Designing a minibinder against a collagen-like protein from Sphingobacterium

The binder covered a mostly helical surface near the C-terminal end of the target sequence, a collagen-like protein from Sphingobacterium or possibly one domain of it. Alanines, isoleucines and a methionine lay there among lysines and glutamates. Every structure and outcome described here was computed, and none came from an experiment.

Target sequence: MGTQGEKGEPGDQGTDGNKGDPGKGGGLGNVYYSDWKYYDFTSLNTGYWRATVSEPVISNEILTKGTTIVYFKRDGQVFKTDYLTDSESLTQRLELGQIWLYSSWDPSSTMFRYIIIPPSKTIAAKAIQAKSKSTGQAYVELCEMLKIEL

Starting minibinder, 71 residues: QQNFSPEEMNDLLQLAAMLVILHMRREGIKSLEEALKQVLRDEDYSEIFSQFKPEHWDTFFKMFEQIKAQQ

At the start, the binder's first helix laid Leu15, Met18 and Leu19 across a patch formed by target Ala124, Ala127, Ile128 and Met145. Its third helix ran past target Ile123 and Lys131.

Round 1 changed aspartate 11 to glutamate in the first helix, and predicted affinity increased. Asp11 had formed a salt bridge with target Lys121. Glu11, one methylene longer, instead lay against target Gly25, Gly26 and Leu28 and hydrogen bonded to the backbone of the latter two. Extra reach may have helped, although later models placed Glu11 back on Lys121. The swap was kept.

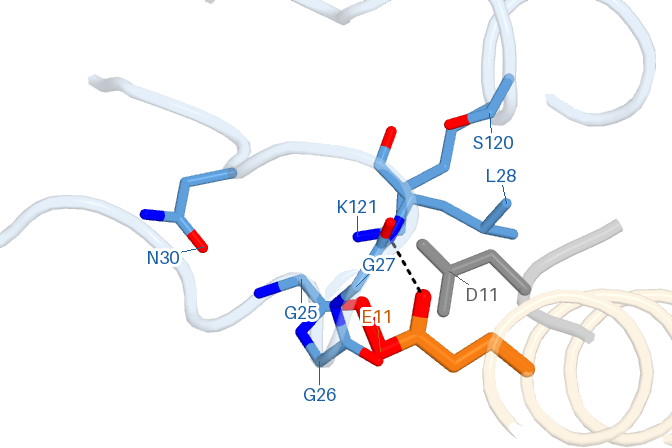
Aspartate 11 to glutamate near target Gly25 to Leu28 and Lys121, with the old side chain gray, the new one orange and target residues blue. In every panel, a dashed line is a polar contact in that particular model; the discussion ignores those that don't recur across predictions.

Round 2 changed leucine 22 to phenylalanine, further along that helix, and computed binding went up. Leu22 had touched target Ile128 and Glu141; the ring kept both and also reached Glu144 and Met145. A broader nonpolar side chain probably covered this patch more fully. Phe22 was carried forward.

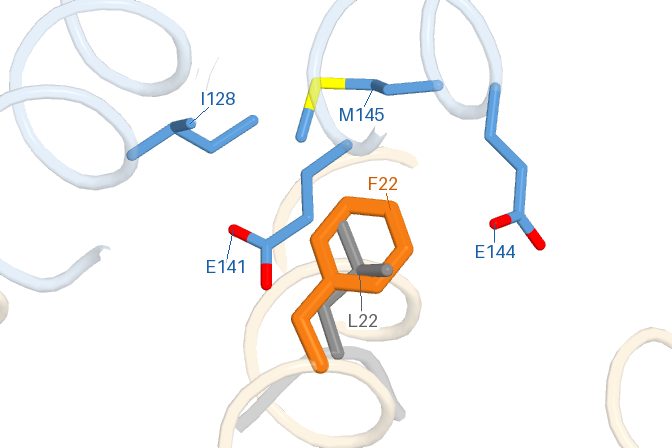
Leucine 22 to phenylalanine, with target Ile128, Glu141, Glu144 and Met145.

Round 3 combined glutamine 14 to arginine in the first helix with isoleucine 48 to valine in the third, and scored above the best design so far. Gln14 had no stable partner, whereas Arg14 hydrogen bonded to the backbone of target Met145, despite the nearby positive charge of target Lys147. Val48 stayed on target Ile123, where binder Leu12 joined it. Both swaps were kept, their separate contributions unknown.

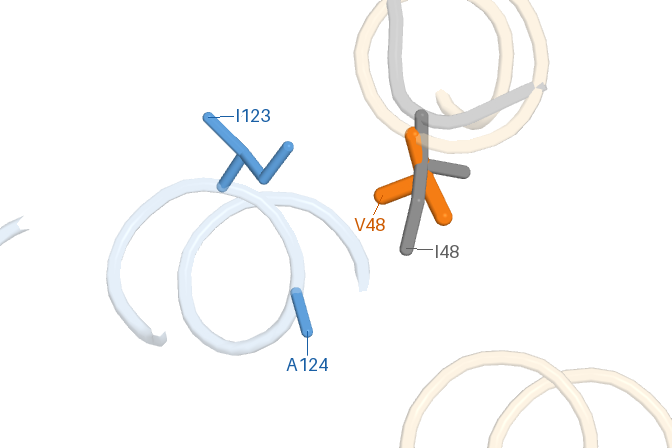
Isoleucine 48 to valine, with target Ile123 and Ala124.

Round 4 tried glutamate 7 to phenylalanine in the first helix, and predicted affinity held about level. Neither side chain engaged the target consistently, which probably explained the tolerance. Glu7 stayed.

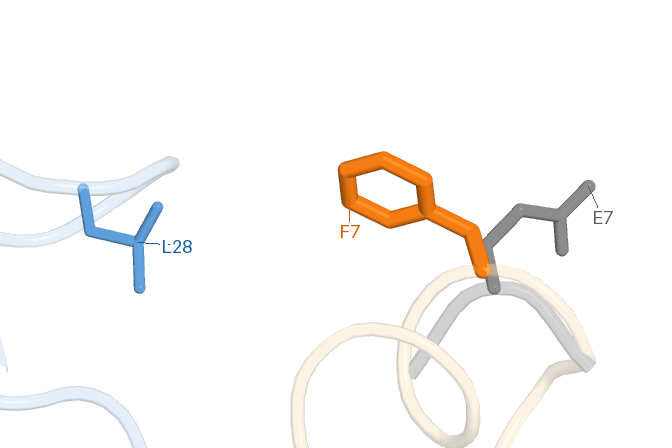
Glutamate 7 to phenylalanine, with target Leu28.

In round 5, aspartate 44 to asparagine in the third helix left computed binding essentially unchanged. The neutral amide gave up a salt bridge to target Lys131 but still rested against that residue and Ala130, suggesting that the charge was dispensable. The swap was not adopted.

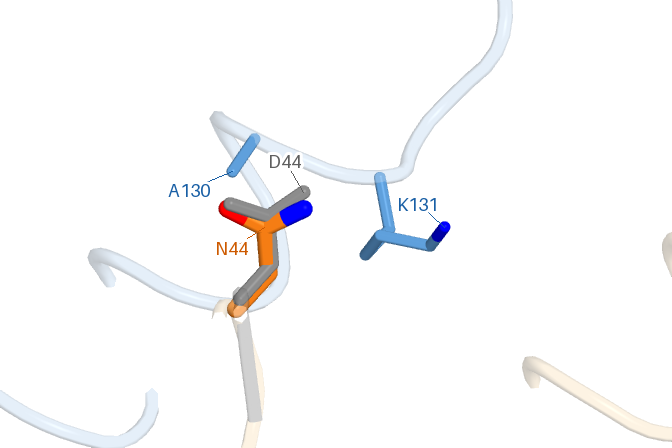
Aspartate 44 to asparagine, with target Ala130 and Lys131.

Round 6 paired leucine 15 to lysine with phenylalanine 22 to leucine, and predicted affinity fell sharply. The binder could no longer be placed reliably. Leu15 had sat against target Lys121, Ala124 and Met145, where a lysine would plausibly meet both repulsion and nonpolar surroundings. The other swap undid round 2, so the loss could not be assigned to Lys15 alone. Neither was kept.

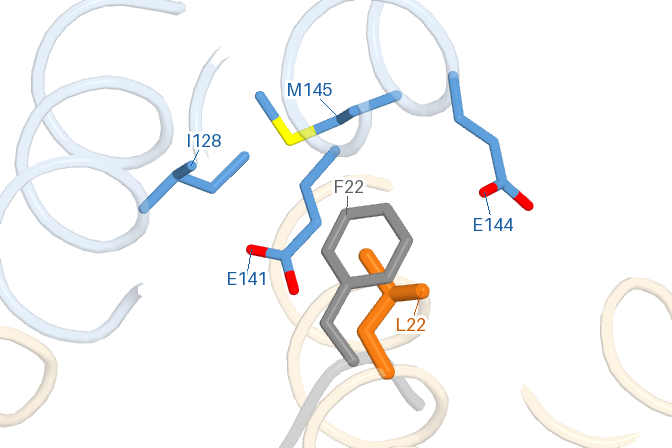
Phenylalanine 22 to leucine, with the variant overlaid on the earlier pose beside target Ile128, Glu141, Glu144 and Met145.

Round 7 made two third-helix swaps, aspartate 44 to lysine and valine 48 to lysine, and scored far below the best design so far. The binder adopted a different pose: Lys44 had no lasting partner, and Lys48 left target Ile123 for Thr46, Gly47 and Tyr48 of the target. Positive charges beside target Lys131 and nonpolar Ile123 may have disfavored the original placement, but neither was tried alone.

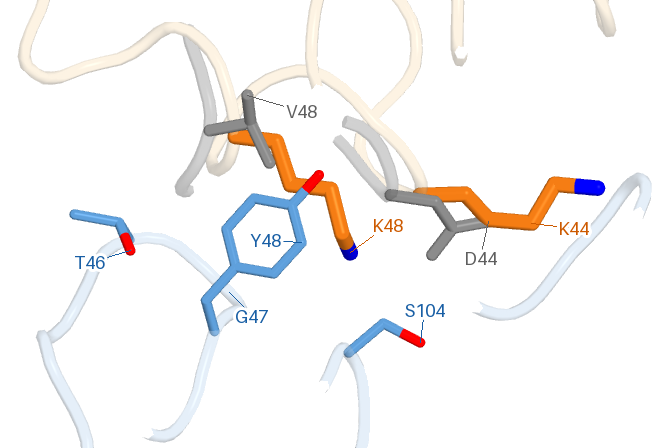
Valine 48 to lysine and aspartate 44 to lysine, with the old binder overlaid on the new pose near target Thr46, Gly47, Tyr48 and Ser104.

Round 8 changed methionine 18 to aspartate in the first helix, and computed binding went down steeply. Met18 had covered target Glu144 and Met145, and the variant had no dependable placement. A short acid probably lost that nonpolar contact while repelling the glutamate.

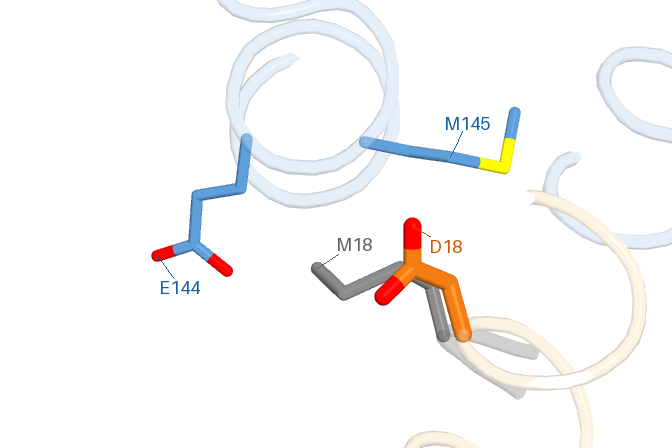
Methionine 18 to aspartate, with target Glu144 and Met145.

With aspartate 44 to tyrosine in round 9, predicted affinity decreased. The ring lay on target Ala127 and Ala130 and lost Lys131 altogether, while the binder's N-terminal end shifted from target Ser120 toward Gly26 to Leu28. Since asparagine had managed without the salt bridge, bulk or lost packing against Lys131 seemed the likelier cause.

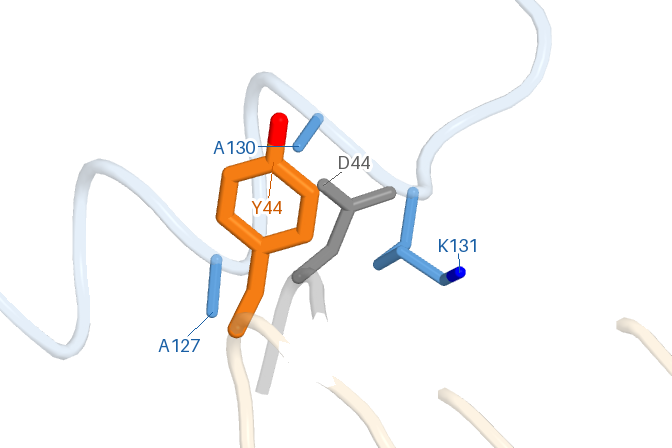
Aspartate 44 to tyrosine, with target Ala127, Ala130 and Lys131.

Round 10 changed arginine 26 to tyrosine, late in the first helix, and predicted affinity fell a long way. Arg26 had formed a salt bridge with target Glu141 while lying along Lys131, Ser132 and Gln137. Tyr26 only grazed target Lys131 and Lys133, and binder Glu27 lost its salt bridge to the latter. This site appeared to suit a long, flexible, positive side chain.

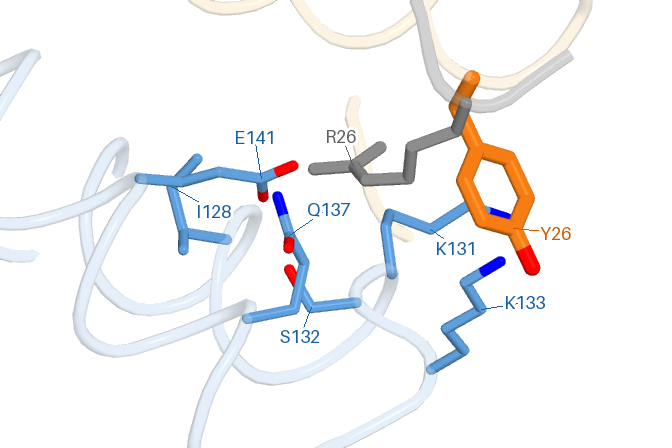
Arginine 26 to tyrosine, with target Lys131, Ser132, Lys133, Gln137 and Glu141.

Round 11, arginine 14 to tryptophan, scored about level with the best design so far. Trp14 lost the hydrogen bond to the backbone of target Met145 and found no replacement. That bond may have been worth little, or offset by repulsion from target Lys147. Arg14 remained.

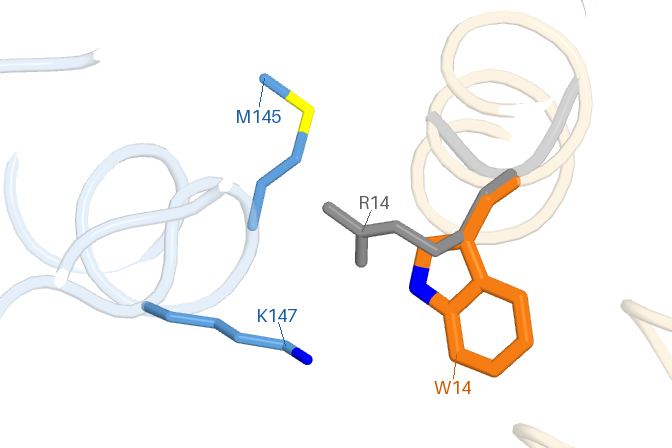
Arginine 14 to tryptophan, with target Met145 and Lys147.

Round 12 changed isoleucine 29 to valine in a binder loop, and computed binding hardly moved. Neither residue made sustained contact with the target, and Ile29 was retained.

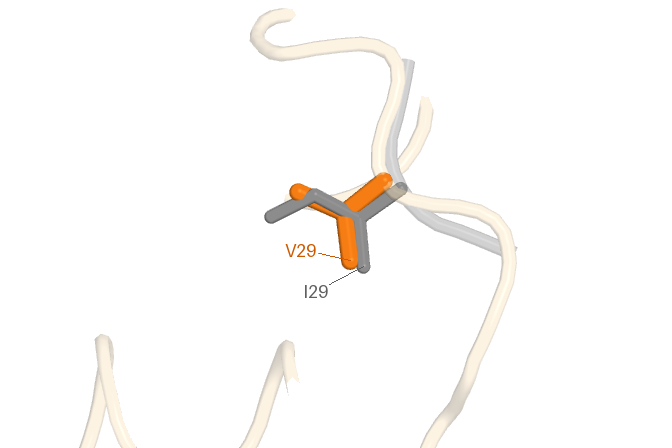
Isoleucine 29 to valine, with no target residue near enough to draw.

In round 13, phenylalanine 22 to arginine brought a large decrease in predicted affinity. Arg22 still touched target Ile128 and Met145, and added a salt bridge to Glu141 and hydrogen bonds to the backbone of Ala127 and Ile128. However, both it and binder Met18 lost target Glu144. The new polar bonds probably could not repay the cost of removing the ring and partly burying a charge.

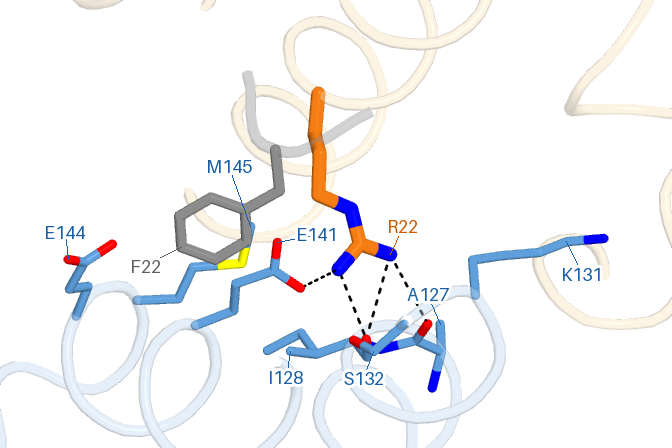
Phenylalanine 22 to arginine, with target Ala127, Ile128, Glu141, Glu144 and Met145.

Round 14 joined glutamate 47 to phenylalanine in the third helix with glutamine 71 to phenylalanine at the C terminus, and computed binding went down markedly. Phe47 touched target Ile123 as Glu47 had, and Phe71 settled against target Glu144, which Gln71 had only brushed. These contacts did not explain the loss or show which swap caused it.

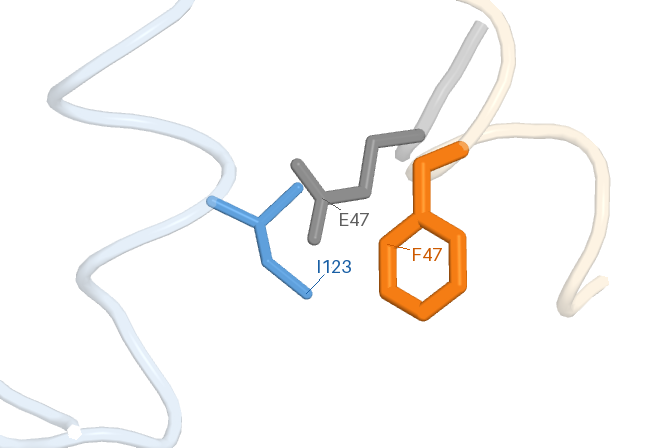
Glutamate 47 to phenylalanine, with target Ile123.

Round 15 changed phenylalanine 22 to lysine and scored far below the best design so far. Of the ring's target partners, Lys22 retained only Met145, and binder Met18 again lost target Glu144. As with arginine, a positive charge seemed a poor replacement for nonpolar surface, even beside glutamates.

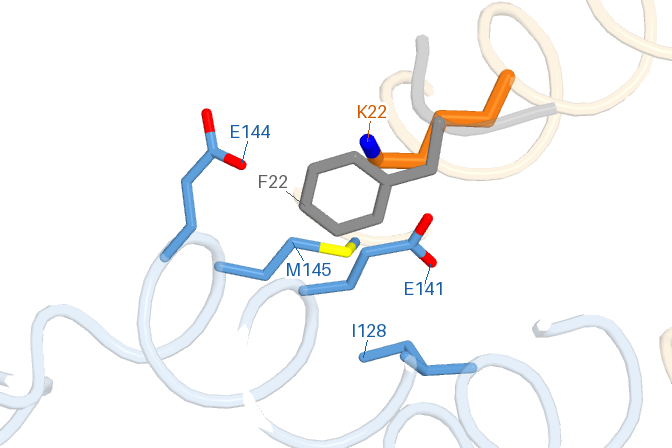
Phenylalanine 22 to lysine, with target Ile128, Glu141, Glu144 and Met145.

Round 16 tried phenylalanine 22 to methionine, and predicted affinity fell. Met22 reached the same target residues as the ring, though the salt bridge between binder Glu27 and target Lys133 disappeared. Staying nonpolar may have made the loss smaller than with arginine or lysine, while a flexible chain probably fitted less snugly than a flat ring.

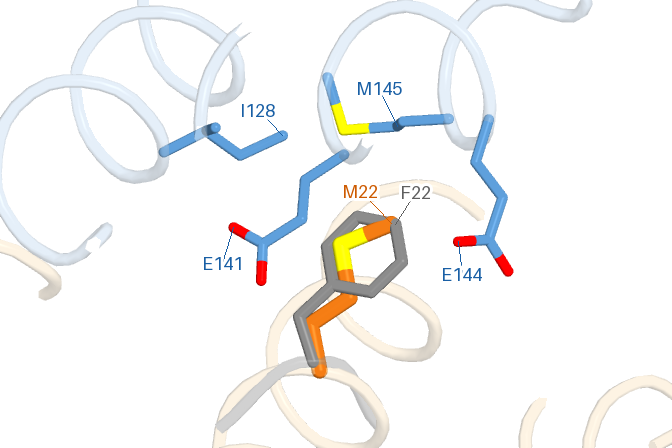
Phenylalanine 22 to methionine, with target Ile128, Glu141, Glu144 and Met145.

Round 17 combined glutamine 2 to lysine in the N-terminal loop with glutamate 8 to aspartate in the first helix, and predicted affinity stayed much the same. Lys2 lost the glutamine's faint contact with target Pro119 and Ser120. Asp8 left target Ser120 for Gly27 and Leu28, hydrogen bonding to the glycine's backbone, and binder Phe4, Glu11 and Leu12 also moved onto Leu28. This end of the binder apparently had two comparable resting places. Neither swap was kept.

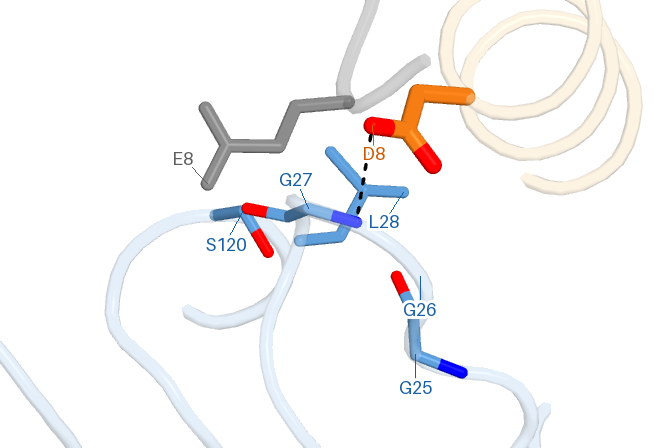
Glutamate 8 to aspartate, with target Gly25 to Leu28 and Ser120.

The best design overall came from round 3 and carried Glu11, Arg14, Phe22 and Val48. It scored far above the start in predicted binding, and its interface was modelled with confidence.

Final sequence: QQNFSPEEMNELLRLAAMLVIFHMRREGIKSLEEALKQVLRDEDYSEVFSQFKPEHWDTFFKMFEQIKAQQ

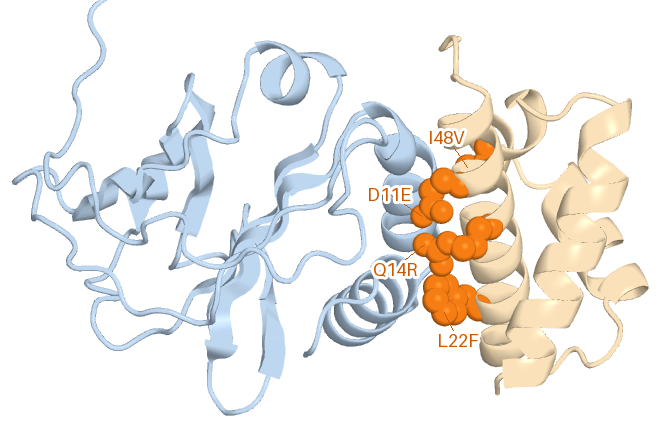
The whole final complex, with the target pale blue, the binder pale orange and side chains that differ from the start as orange spheres.

The predictions favored a nonpolar helix face, made of binder Leu15, Met18, Leu19 and Phe22, over target Ala124, Ala127, Ile128 and Met145. At position 22, phenylalanine outperformed leucine and methionine. Around that core, binder Arg25 and Arg26 paired with target Glu144 and Glu141, while binder Glu11, Glu27 and Asp42 met target Lys121, Lys133 and Lys131. Arginine was strongly preferred to tyrosine at 26, and glutamate did better than aspartate at 11; positions 19, 25, 27 and 42 were never varied. In the third helix, the favored design had a small polar residue at 44 against target Lys131 and an aliphatic one at 48 against target Ile123.

The predictions argued against an acid at binder position 18, a positive charge at 22 and a bulky ring at 44. Lysines at 15, 44 and 48 and phenylalanines at 47 and 71 were also suspect, though only from paired swaps. Positions 2, 7, 8, 14 and 29 tolerated the changes tried and looked the freest to vary.